Side-chain preferences of a nanobody directed at a HEPN domain protein

The target was a HEPN domain-containing protein from the archaeal class Thermoprotei. Its site combined a helical surface, bearing both charged and hydrophobic side chains, with neighbouring loops.

The target sequence was: MKRVEDWIKQAERDLEEARYAKSGGYYELACFLSQQCAEKAVKGLLQFQGIEKRGHSISHLLTNPPADILQCATFLDKQYTPSRYPDVYYEGAPYEYYTERDADECINCAIRILNWVKGQIK

The binder, a 121-residue nanobody, began as: QVQLVESGGGVVQPGRSLRLSCAASGFTYYILYMGWYRQAPGKQRELVARIYFLSGSTNYADSVKGRFTISRDNSKNTMYLQMNSLKPEDTAVYYCAANVFYPGGGASDYWGQGTQVTVSS

This is the structural model for those sequences.
């Protein structure tokens, strides 16, 4: 099992990679990595609390978080698709419609969740 | 379909060097990271080294630190493992692995077929 510190270190790695992806114009990738950062941060918090929960939904993993954290969690949940190939004809915003503003919002949400988790662990 | 092609394995004497290569192809997606894993007979597969393609950040198993160096060529989607000061304990099948992001917010792991490295006198 991963130690709490290992979860947080991996979350920080994902955030660093998200910033690189944004700088390279890969905005969907930046949002995916932002979701991964937040998910790992929350899994680190669960480990610290001794709580067993599984899954990729950040909002589902959390219990009674602050409203701004929940808003970030539900937003980032949309940035992850379970392991399968995307359907070319799905409705909504296709992945190529991601903008720099979308990436900024994703990264900001990941930062807020990561910092909040770090505060909870102290 | 994603293909990983390993090369550079072989039989060498202790103290010598080998360089492994892994070329990734057959994708329109982005490589998040690549790595080398190894499996000796009767042992579980273990991570040897990993490199993140965006940042270039690396991780190494303690047993290879200072002896092995992982690197990448971004323009070719190719990863290398320079293995110096090889020991009999490094004898294993070495597998290339890649974690590839695909559109729609997912990523998948892909594996090469493996290349044998044998270190013996």
């Amino acid at each position: 099992m991963k130690r709490v510190e290992d979860w947080i270190k991996q979350a920080e790695r994902d955030l660093e990679e998200a910033r690189y992806a944004k700088s390279g114009g890969y905005y969907e990738l930046a949002c995916f990595l932002s979701q991964q950062c937040a998910e790992k941060a929350v899994k680190g918090l669960l480990q610290f609390q001794g709580i067993e929960k599984r899954g990729h939904s950040i909002s589902h993993l959390l219990t009674n978080p602050p409203a701004d954290i929940l808003q970030c969690a539900t937003f980032l949940d949309k940035q992850y698709t379970p392991s399968r190939y995307p359907d070319v004809y799905y409705e909504g915003a296709p992945y190529e419609y991601y903008t720099e503003r979308d990436a900024d919002e994703c990264i900001n949400c990941a930062i807020r969740i990561l910092n909040w988790v770090k505060g909870q662990i102290k | 379909q994603v293909q990983l092609v390993e090369s550079g394995g072989g039989v060498v004497q202790p103290g010598r060097s080998l360089r492994l290569s892994c070329a990734a192809s057959g994708f329109t997606y982005y490589i998040l990271y690549m790595g080398w894993y190894r499996q000796a007979p009767g042992k579980q597969r273990e991570l040897v080294a990993r490199i993140y393609f965006l940042s270039g950040s690396t991780n190494y198993a303690d047993s290879v630190k200072g002896r092995f160096t992982i690197s990448r060529d971004n323009s070719k989607n190719t990863m290398y493992l320079q293995m110096n000061s090889l020991k009999p304990e490094d004898t294993a099948v070495y597998y290339c692995a890649a974690n590839v992001f695909y559109p729609g917010g997912g990523a998948s792991d892909y594996w090469g077929q493996g290349t044998q490295v044998t270190v013996s006198s």

All structures and effects on binding described here were computed, and none was measured. Residues are numbered sequentially along each chain, not by an antibody scheme. Each trial mutated the best design so far, termed the parent, and was compared with it.

The first trial combined Tyr29Phe and Leu32His in CDR1, the binder's first antigen-binding loop. Tyr29 had no stable target contact, while Leu32 rested against target Leu29. The pair appeared to hurt predicted binding and was dropped. No reliable binding pose emerged. A polar histidine may have suited its hydrophobic neighbour poorly, but the two mutations were not separated.

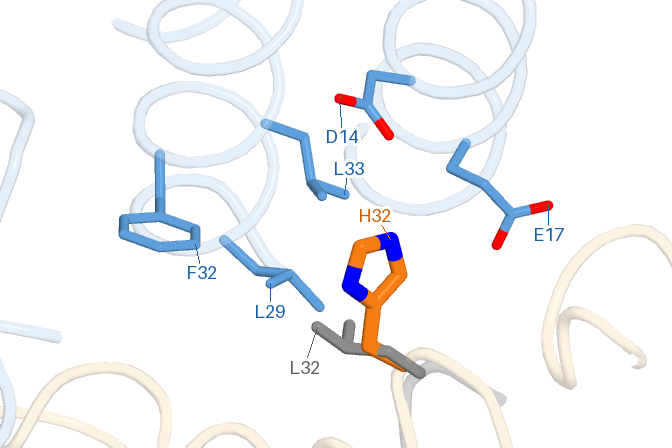
Leu32His, with the old side chain gray, the new one orange, and target Asp14, Glu17, Leu29, Phe32 and Leu33 blue. The close-ups each come from a single predicted structure, whose polar contacts are dashed; some don't hold up in repeat predictions, and the text doesn't count them.

The second trial made Tyr102Gly and Ala107Val in CDR3, where Tyr102 lay against target Tyr85 and Pro86, and Ala107 against target Phe32. Engagement was predicted to be preserved, and the parent was kept. Val107 still met Phe32, but Gly102 had no lasting contact, and the binder shifted, losing the backbone hydrogen bonds of its Gly104. The ring at 102 seemed dispensable in this combination.

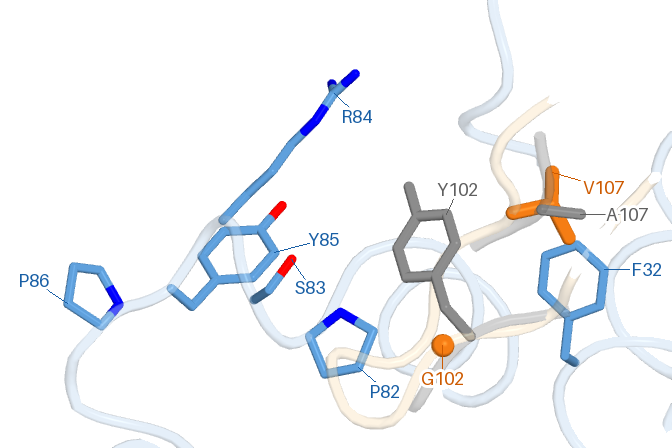
Tyr102Gly and Ala107Val beside target Phe32, Tyr85 and Pro86.

The third trial paired Gly105Leu with Ala107Tyr. The Gly105 backbone had hydrogen-bonded to target Glu28 and Thr81, and Ala107 had touched target Phe32. Applied to the parent, the pair disfavored modelled binding and was discarded. The binder could not be placed with confidence, perhaps because two bulky side chains crowded a closely fitting loop.

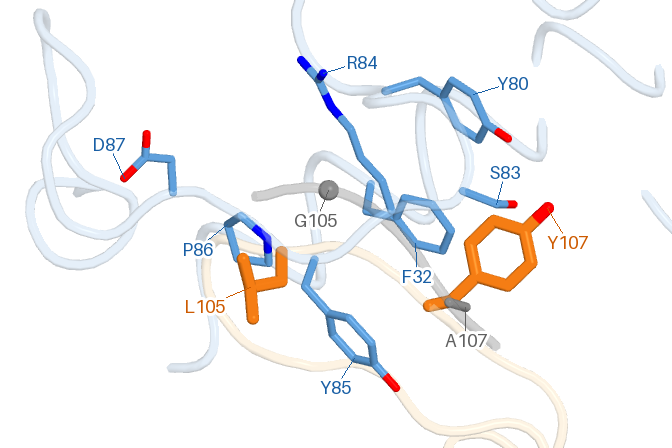
Gly105Leu and Ala107Tyr laid onto the parent's pose, near target Phe32, Tyr80 and Arg84.

The fourth trial introduced Ser55Ala and Ala107Trp. Ser55, in CDR2, had hydrogen-bonded to target Glu17 through both side chain and backbone and touched target Tyr20, while Ala107 adjoined target Phe32. The predicted interaction weakened greatly, and neither mutation was kept. No dependable pose was found. Loss of the hydroxyl, the bulk of tryptophan, or both could have been responsible.

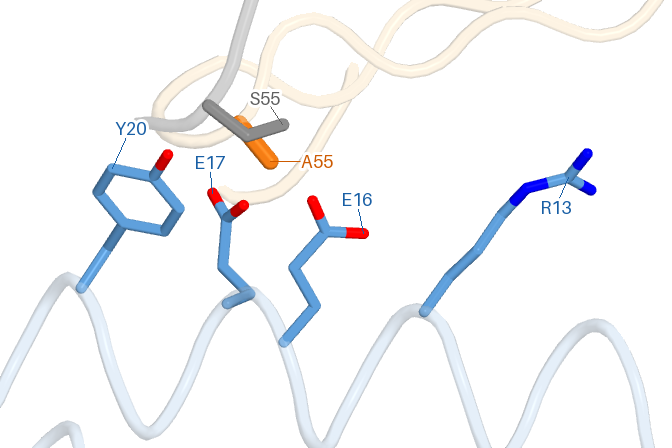
Ser55Ala beside target Arg13, Glu16, Glu17 and Tyr20.

In the fifth trial, Tyr102Leu replaced the ring lying against target Tyr85 and Pro86. The modelled interface was plausibly as stable as before, and the parent stood. Leu102 found no regular partner, and a shift in pose cost binder Gly105 its hydrogen bonds. The tyrosine's packing again appeared to contribute little.

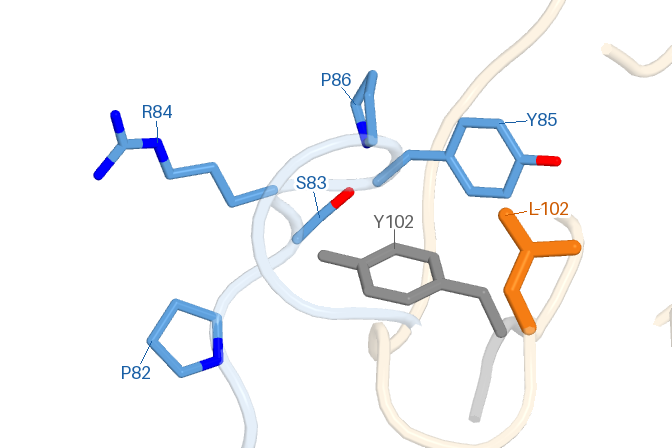
Tyr102Leu beside the target loop from Pro82 to Pro86.

The sixth trial, Leu32Ile, reshaped a side chain that touched target Leu29. The variant was predicted to bind better and became the parent. Ile32 reached target Leu29, Phe32 and Leu33, suggesting that branching nearer the backbone fitted this hydrophobic patch more fully. The pose also shifted: binder Tyr52 gained a hydrogen bond to target Asp14, and binder Leu54 gained a backbone bond to target Glu17 and contact with Tyr20. Binder Ser57, Gly104 and Gly105 each lost a hydrogen bond.

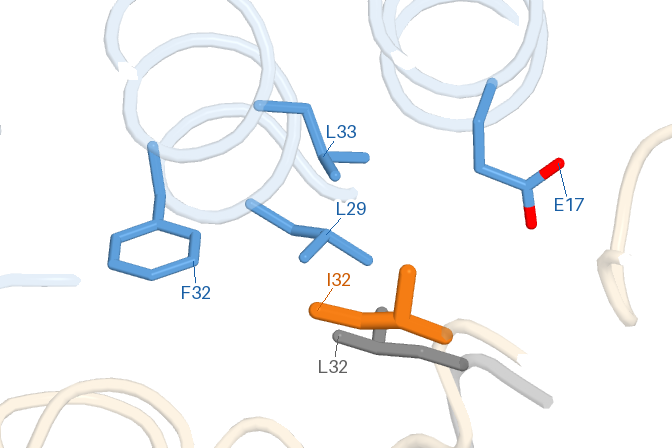
Leu32Ile among target Glu17, Leu29, Phe32 and Leu33.

The seventh trial, Tyr29Trp, enlarged a binder residue with no persistent target contact. It seemed neutral for predicted binding and was not retained. Trp29 did reach target Tyr89 and Tyr95, so added aromatic contact was apparently not enough to improve the design.

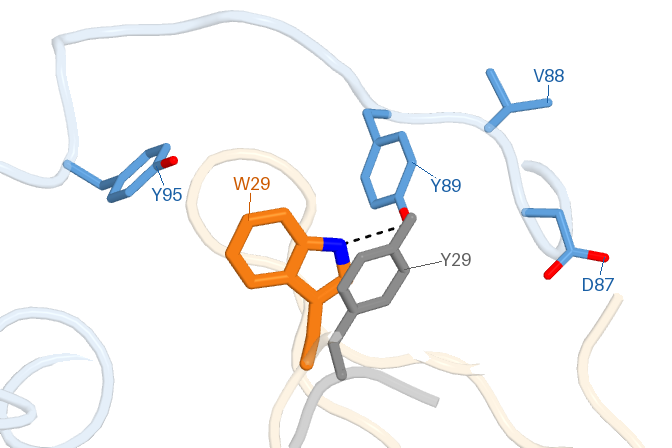
Tyr29Trp near target Asp87, Val88, Tyr89 and Tyr95.

The eighth trial combined Tyr30Ile and Val100Ile. In the parent, Tyr30 leaned on target Tyr26, and Val100 had no consistent partner on the target. Engagement was predicted to be enhanced, and both mutations were carried forward. Ile30 touched target Leu29 as well as Tyr26, while Ile100 remained out of regular contact. Broader hydrophobic packing at 30 was a plausible cause, although an internal effect at 100 could not be excluded.

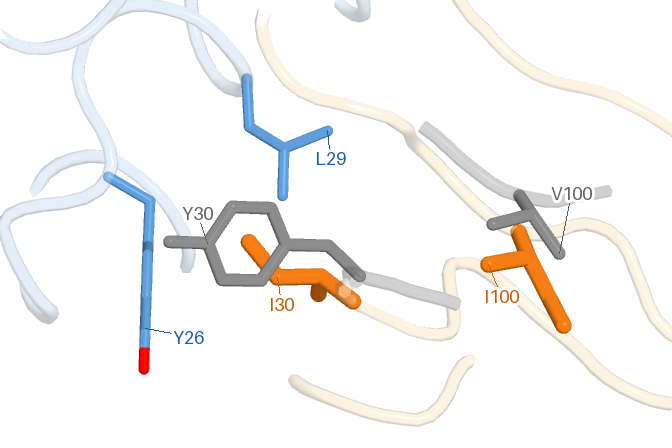
Tyr30Ile and Val100Ile with target Tyr26 and Leu29.

The ninth trial, Ser57Gly, removed a hydroxyl that now hydrogen-bonded to target Glu16. The mutation was neutral for computed binding, leaving the parent unchanged. Gly57 only grazed target Arg13. The lost bond was probably worth little, as is common where water can substitute.

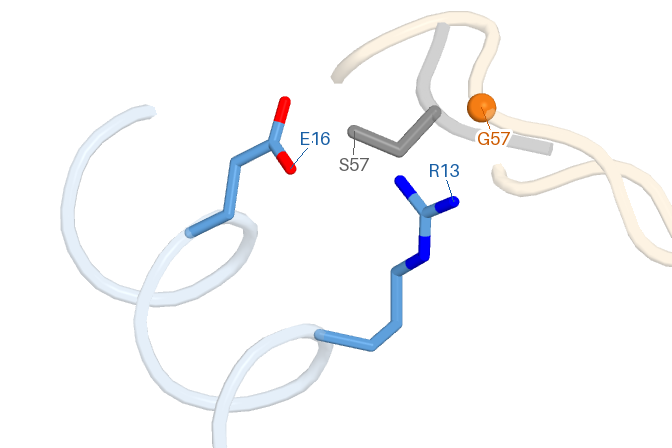
Ser57Gly near target Arg13 and Glu16.

The tenth trial was Ser55Pro, at the serine that hydrogen-bonded to target Glu17 and lay against Glu16 and Tyr20. Once proline was introduced, the predicted interaction weakened sharply, and the variant was set aside. It had no trustworthy pose. Proline lacks both a hydroxyl and a backbone amide hydrogen, and it restricts the backbone, so it probably could not reproduce the bonding to Glu17.

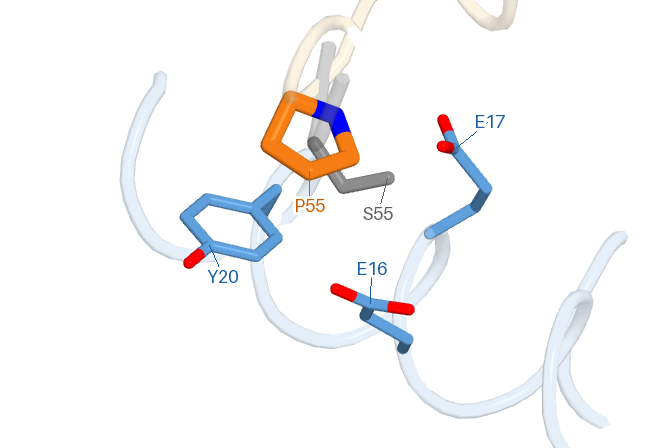
Ser55Pro beside target Glu16, Glu17 and Tyr20.

The eleventh trial joined Leu54Tyr with Ser55Thr. Both original residues hydrogen-bonded to target Glu17 and touched Tyr20, and Leu54 also met target Ala21. The modelled interface was much less stable, and the parent was retained. The binder's placement was uncertain. Since threonine keeps a hydroxyl, crowding at either position was a possible explanation.

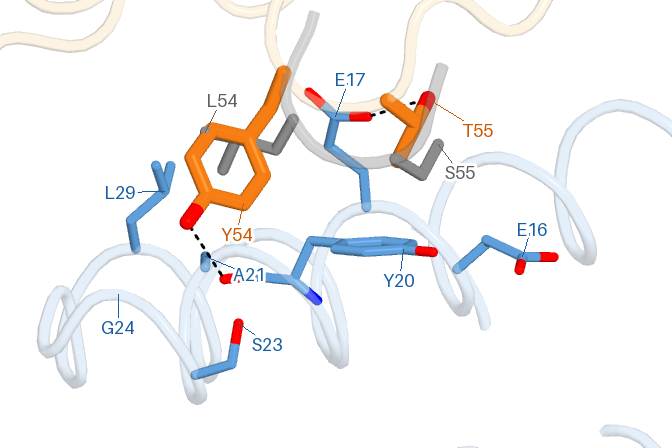
Leu54Tyr and Ser55Thr near target Glu16, Glu17, Tyr20 and Ala21.

The twelfth trial made Tyr52Phe and Leu54Phe. Tyr52 had hydrogen-bonded to target Asp14 and lain along Arg13 and Glu17, while Leu54 fitted against target Glu17, Tyr20 and Ala21. The variant was predicted to bind far worse than the parent and was dropped. Phe52 kept the packing but lost the bond, Phe54 extended to target Tyr26 and Leu29, and binder Thr58 lost its backbone bond to target Arg13. The missing hydroxyl, the larger residue at 54, or both may have unsettled CDR2.

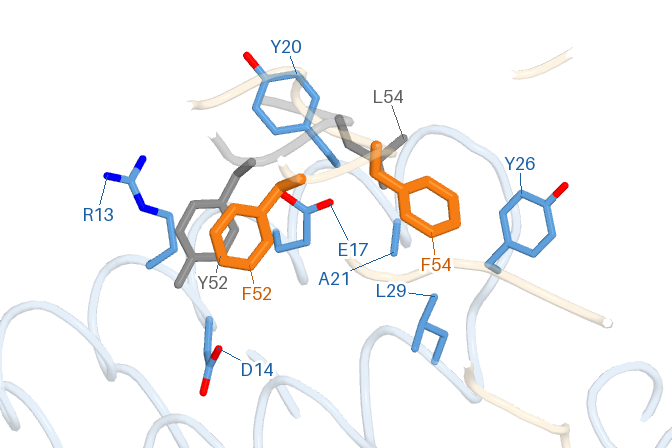
Tyr52Phe and Leu54Phe among target Arg13, Asp14, Glu17, Tyr20, Tyr26 and Leu29.

The thirteenth trial, Phe101Asn, changed the CDR3 residue seated on target Glu28, Leu29 and Phe32. It appeared to hurt predicted binding severely and was not kept. No credible pose remained, probably because a small polar amide could not cover the hydrophobic surface beneath the ring.

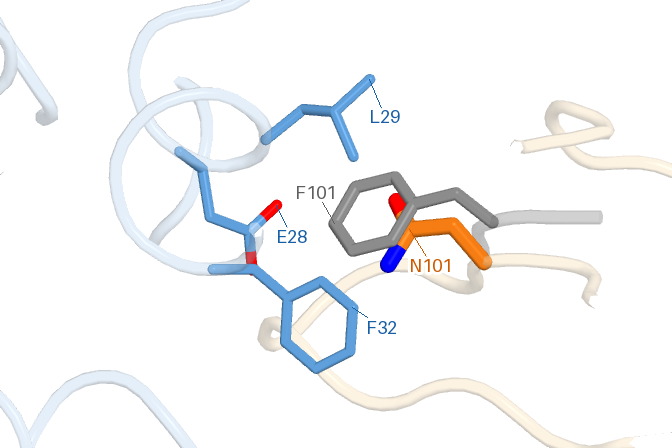
Phe101Asn beside target Glu28, Leu29 and Phe32.

The fourteenth trial, Tyr29Gly, removed a binder side chain that had no sustained contact with the target. Engagement was expected to be enhanced, and this variant became the parent. Gly29 made no stable contact either, so the contacts did not explain the gain. Greater backbone freedom in CDR1 was one possibility.

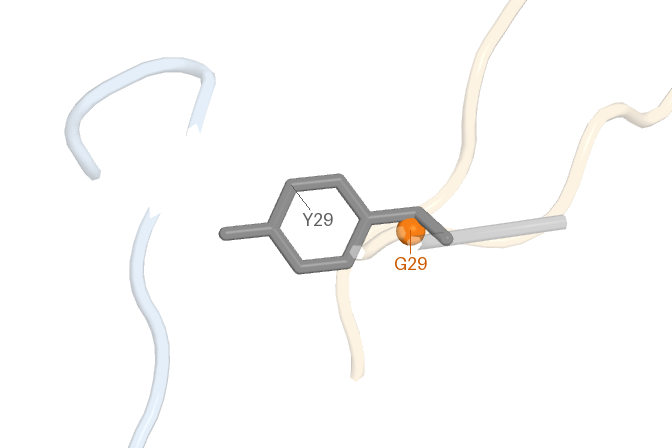
Tyr29Gly, with no target residue close enough to be drawn.

The fifteenth trial combined Thr28Leu and Tyr102Trp. Thr28 brushed target Asp87, Val88 and Tyr89, while Tyr102 now rested on target Asp87 and hydrogen-bonded to its backbone. The pair disfavored computed binding and was discarded. Leu28 merely skimmed Tyr89, and Trp102 touched target Pro86 and Asp87 without the bond. That loss may have mattered, but earlier parents had tolerated replacement of Tyr102, and Leu28 could also have been responsible.

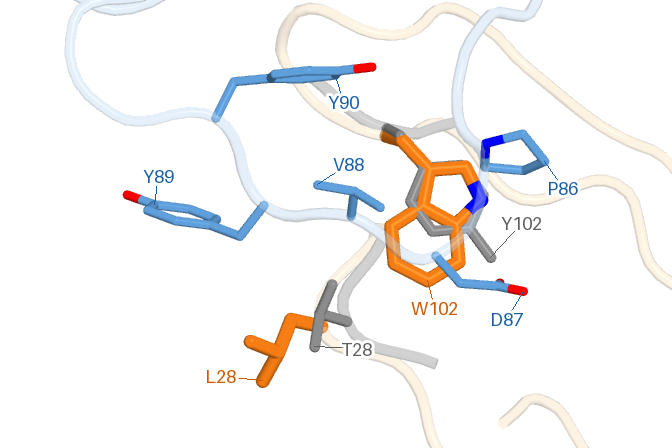
Thr28Leu and Tyr102Trp along the target loop from Pro86 to Tyr90.

The sixteenth trial, Tyr110Pro, replaced a CDR3 residue hydrogen-bonded to target Asp87. The predicted interaction weakened, and tyrosine was retained. Pro110 made no lasting contact. Bonds from binder Ser57 to target Glu16 and binder Ser108 to target Ser83 also disappeared, although binder Asn59 gained one to target Arg13. Proline may have altered the loop's shape as well as removing a hydrogen-bond donor.

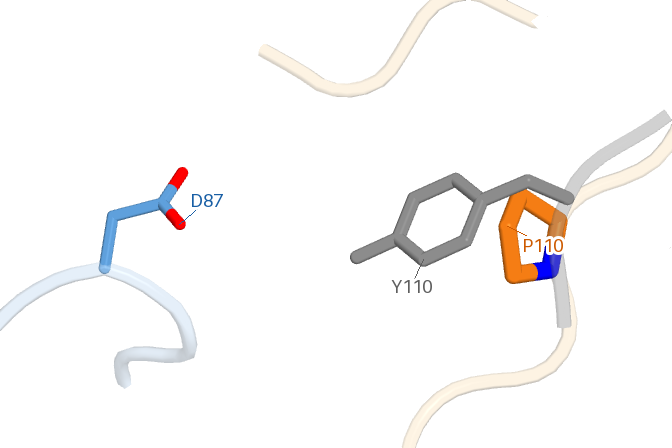
Tyr110Pro near target Asp87.

The seventeenth trial made Thr58Gln, at a residue whose backbone hydrogen-bonded to target Arg13. The modelled interface was about as stable as before, and the parent stood. Gln58 kept the bond, presumably because it did not depend on the side chain.

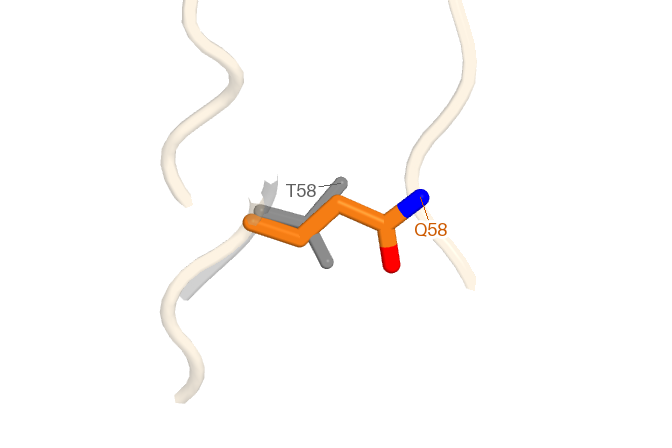
Thr58Gln, with no target residue near enough to be shown.

The best design overall carried Tyr29Gly, Tyr30Ile, Leu32Ile and Val100Ile. It had a confidently modelled interface and was predicted to bind far better than the starting nanobody.

Its sequence was: QVQLVESGGGVVQPGRSLRLSCAASGFTGIIIYMGWYRQAPGKQRELVARIYFLSGSTNYADSVKGRFTISRDNSKNTMYLQMNSLKPEDTAVYYCAANIFYPGGGASDYWGQGTQVTVSS

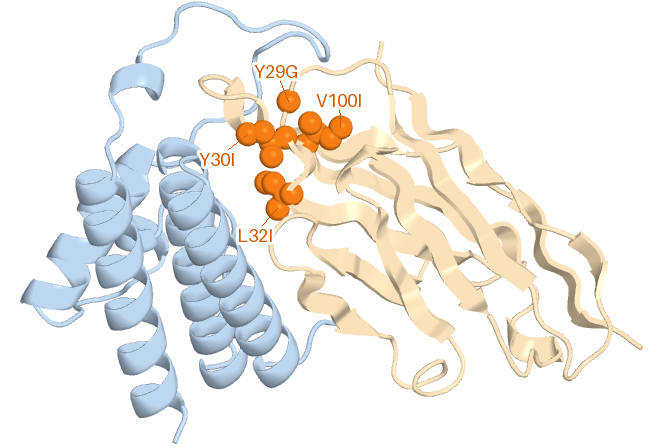
The whole final complex, with the target pale blue, the binder pale orange and side chains differing from the start as orange spheres.

Taken together, the predictions favored hydrophobic coverage of target Tyr26, Leu29, Phe32 and Leu33. Binder Ile32 and Phe101 had the clearest support, while Ile30 was tested only alongside Ile100. Against target Asp14, Glu17 and Tyr20, they favored keeping binder Tyr52, Leu54 and Ser55: a hydroxyl-bearing ring, a moderately sized aliphatic side chain and a small hydrogen-bond donor, although only 55 was varied alone. They also preferred glycine at binder position 29, small residues at 105 and 107, and Tyr110 bonded to target Asp87. Binder positions 57, 58 and, in early parents, 102 tolerated change. The predictions argued against proline at 55 or 110, polar replacements over the hydrophobic patch, and combinations placing aromatic bulk at 54 or 107.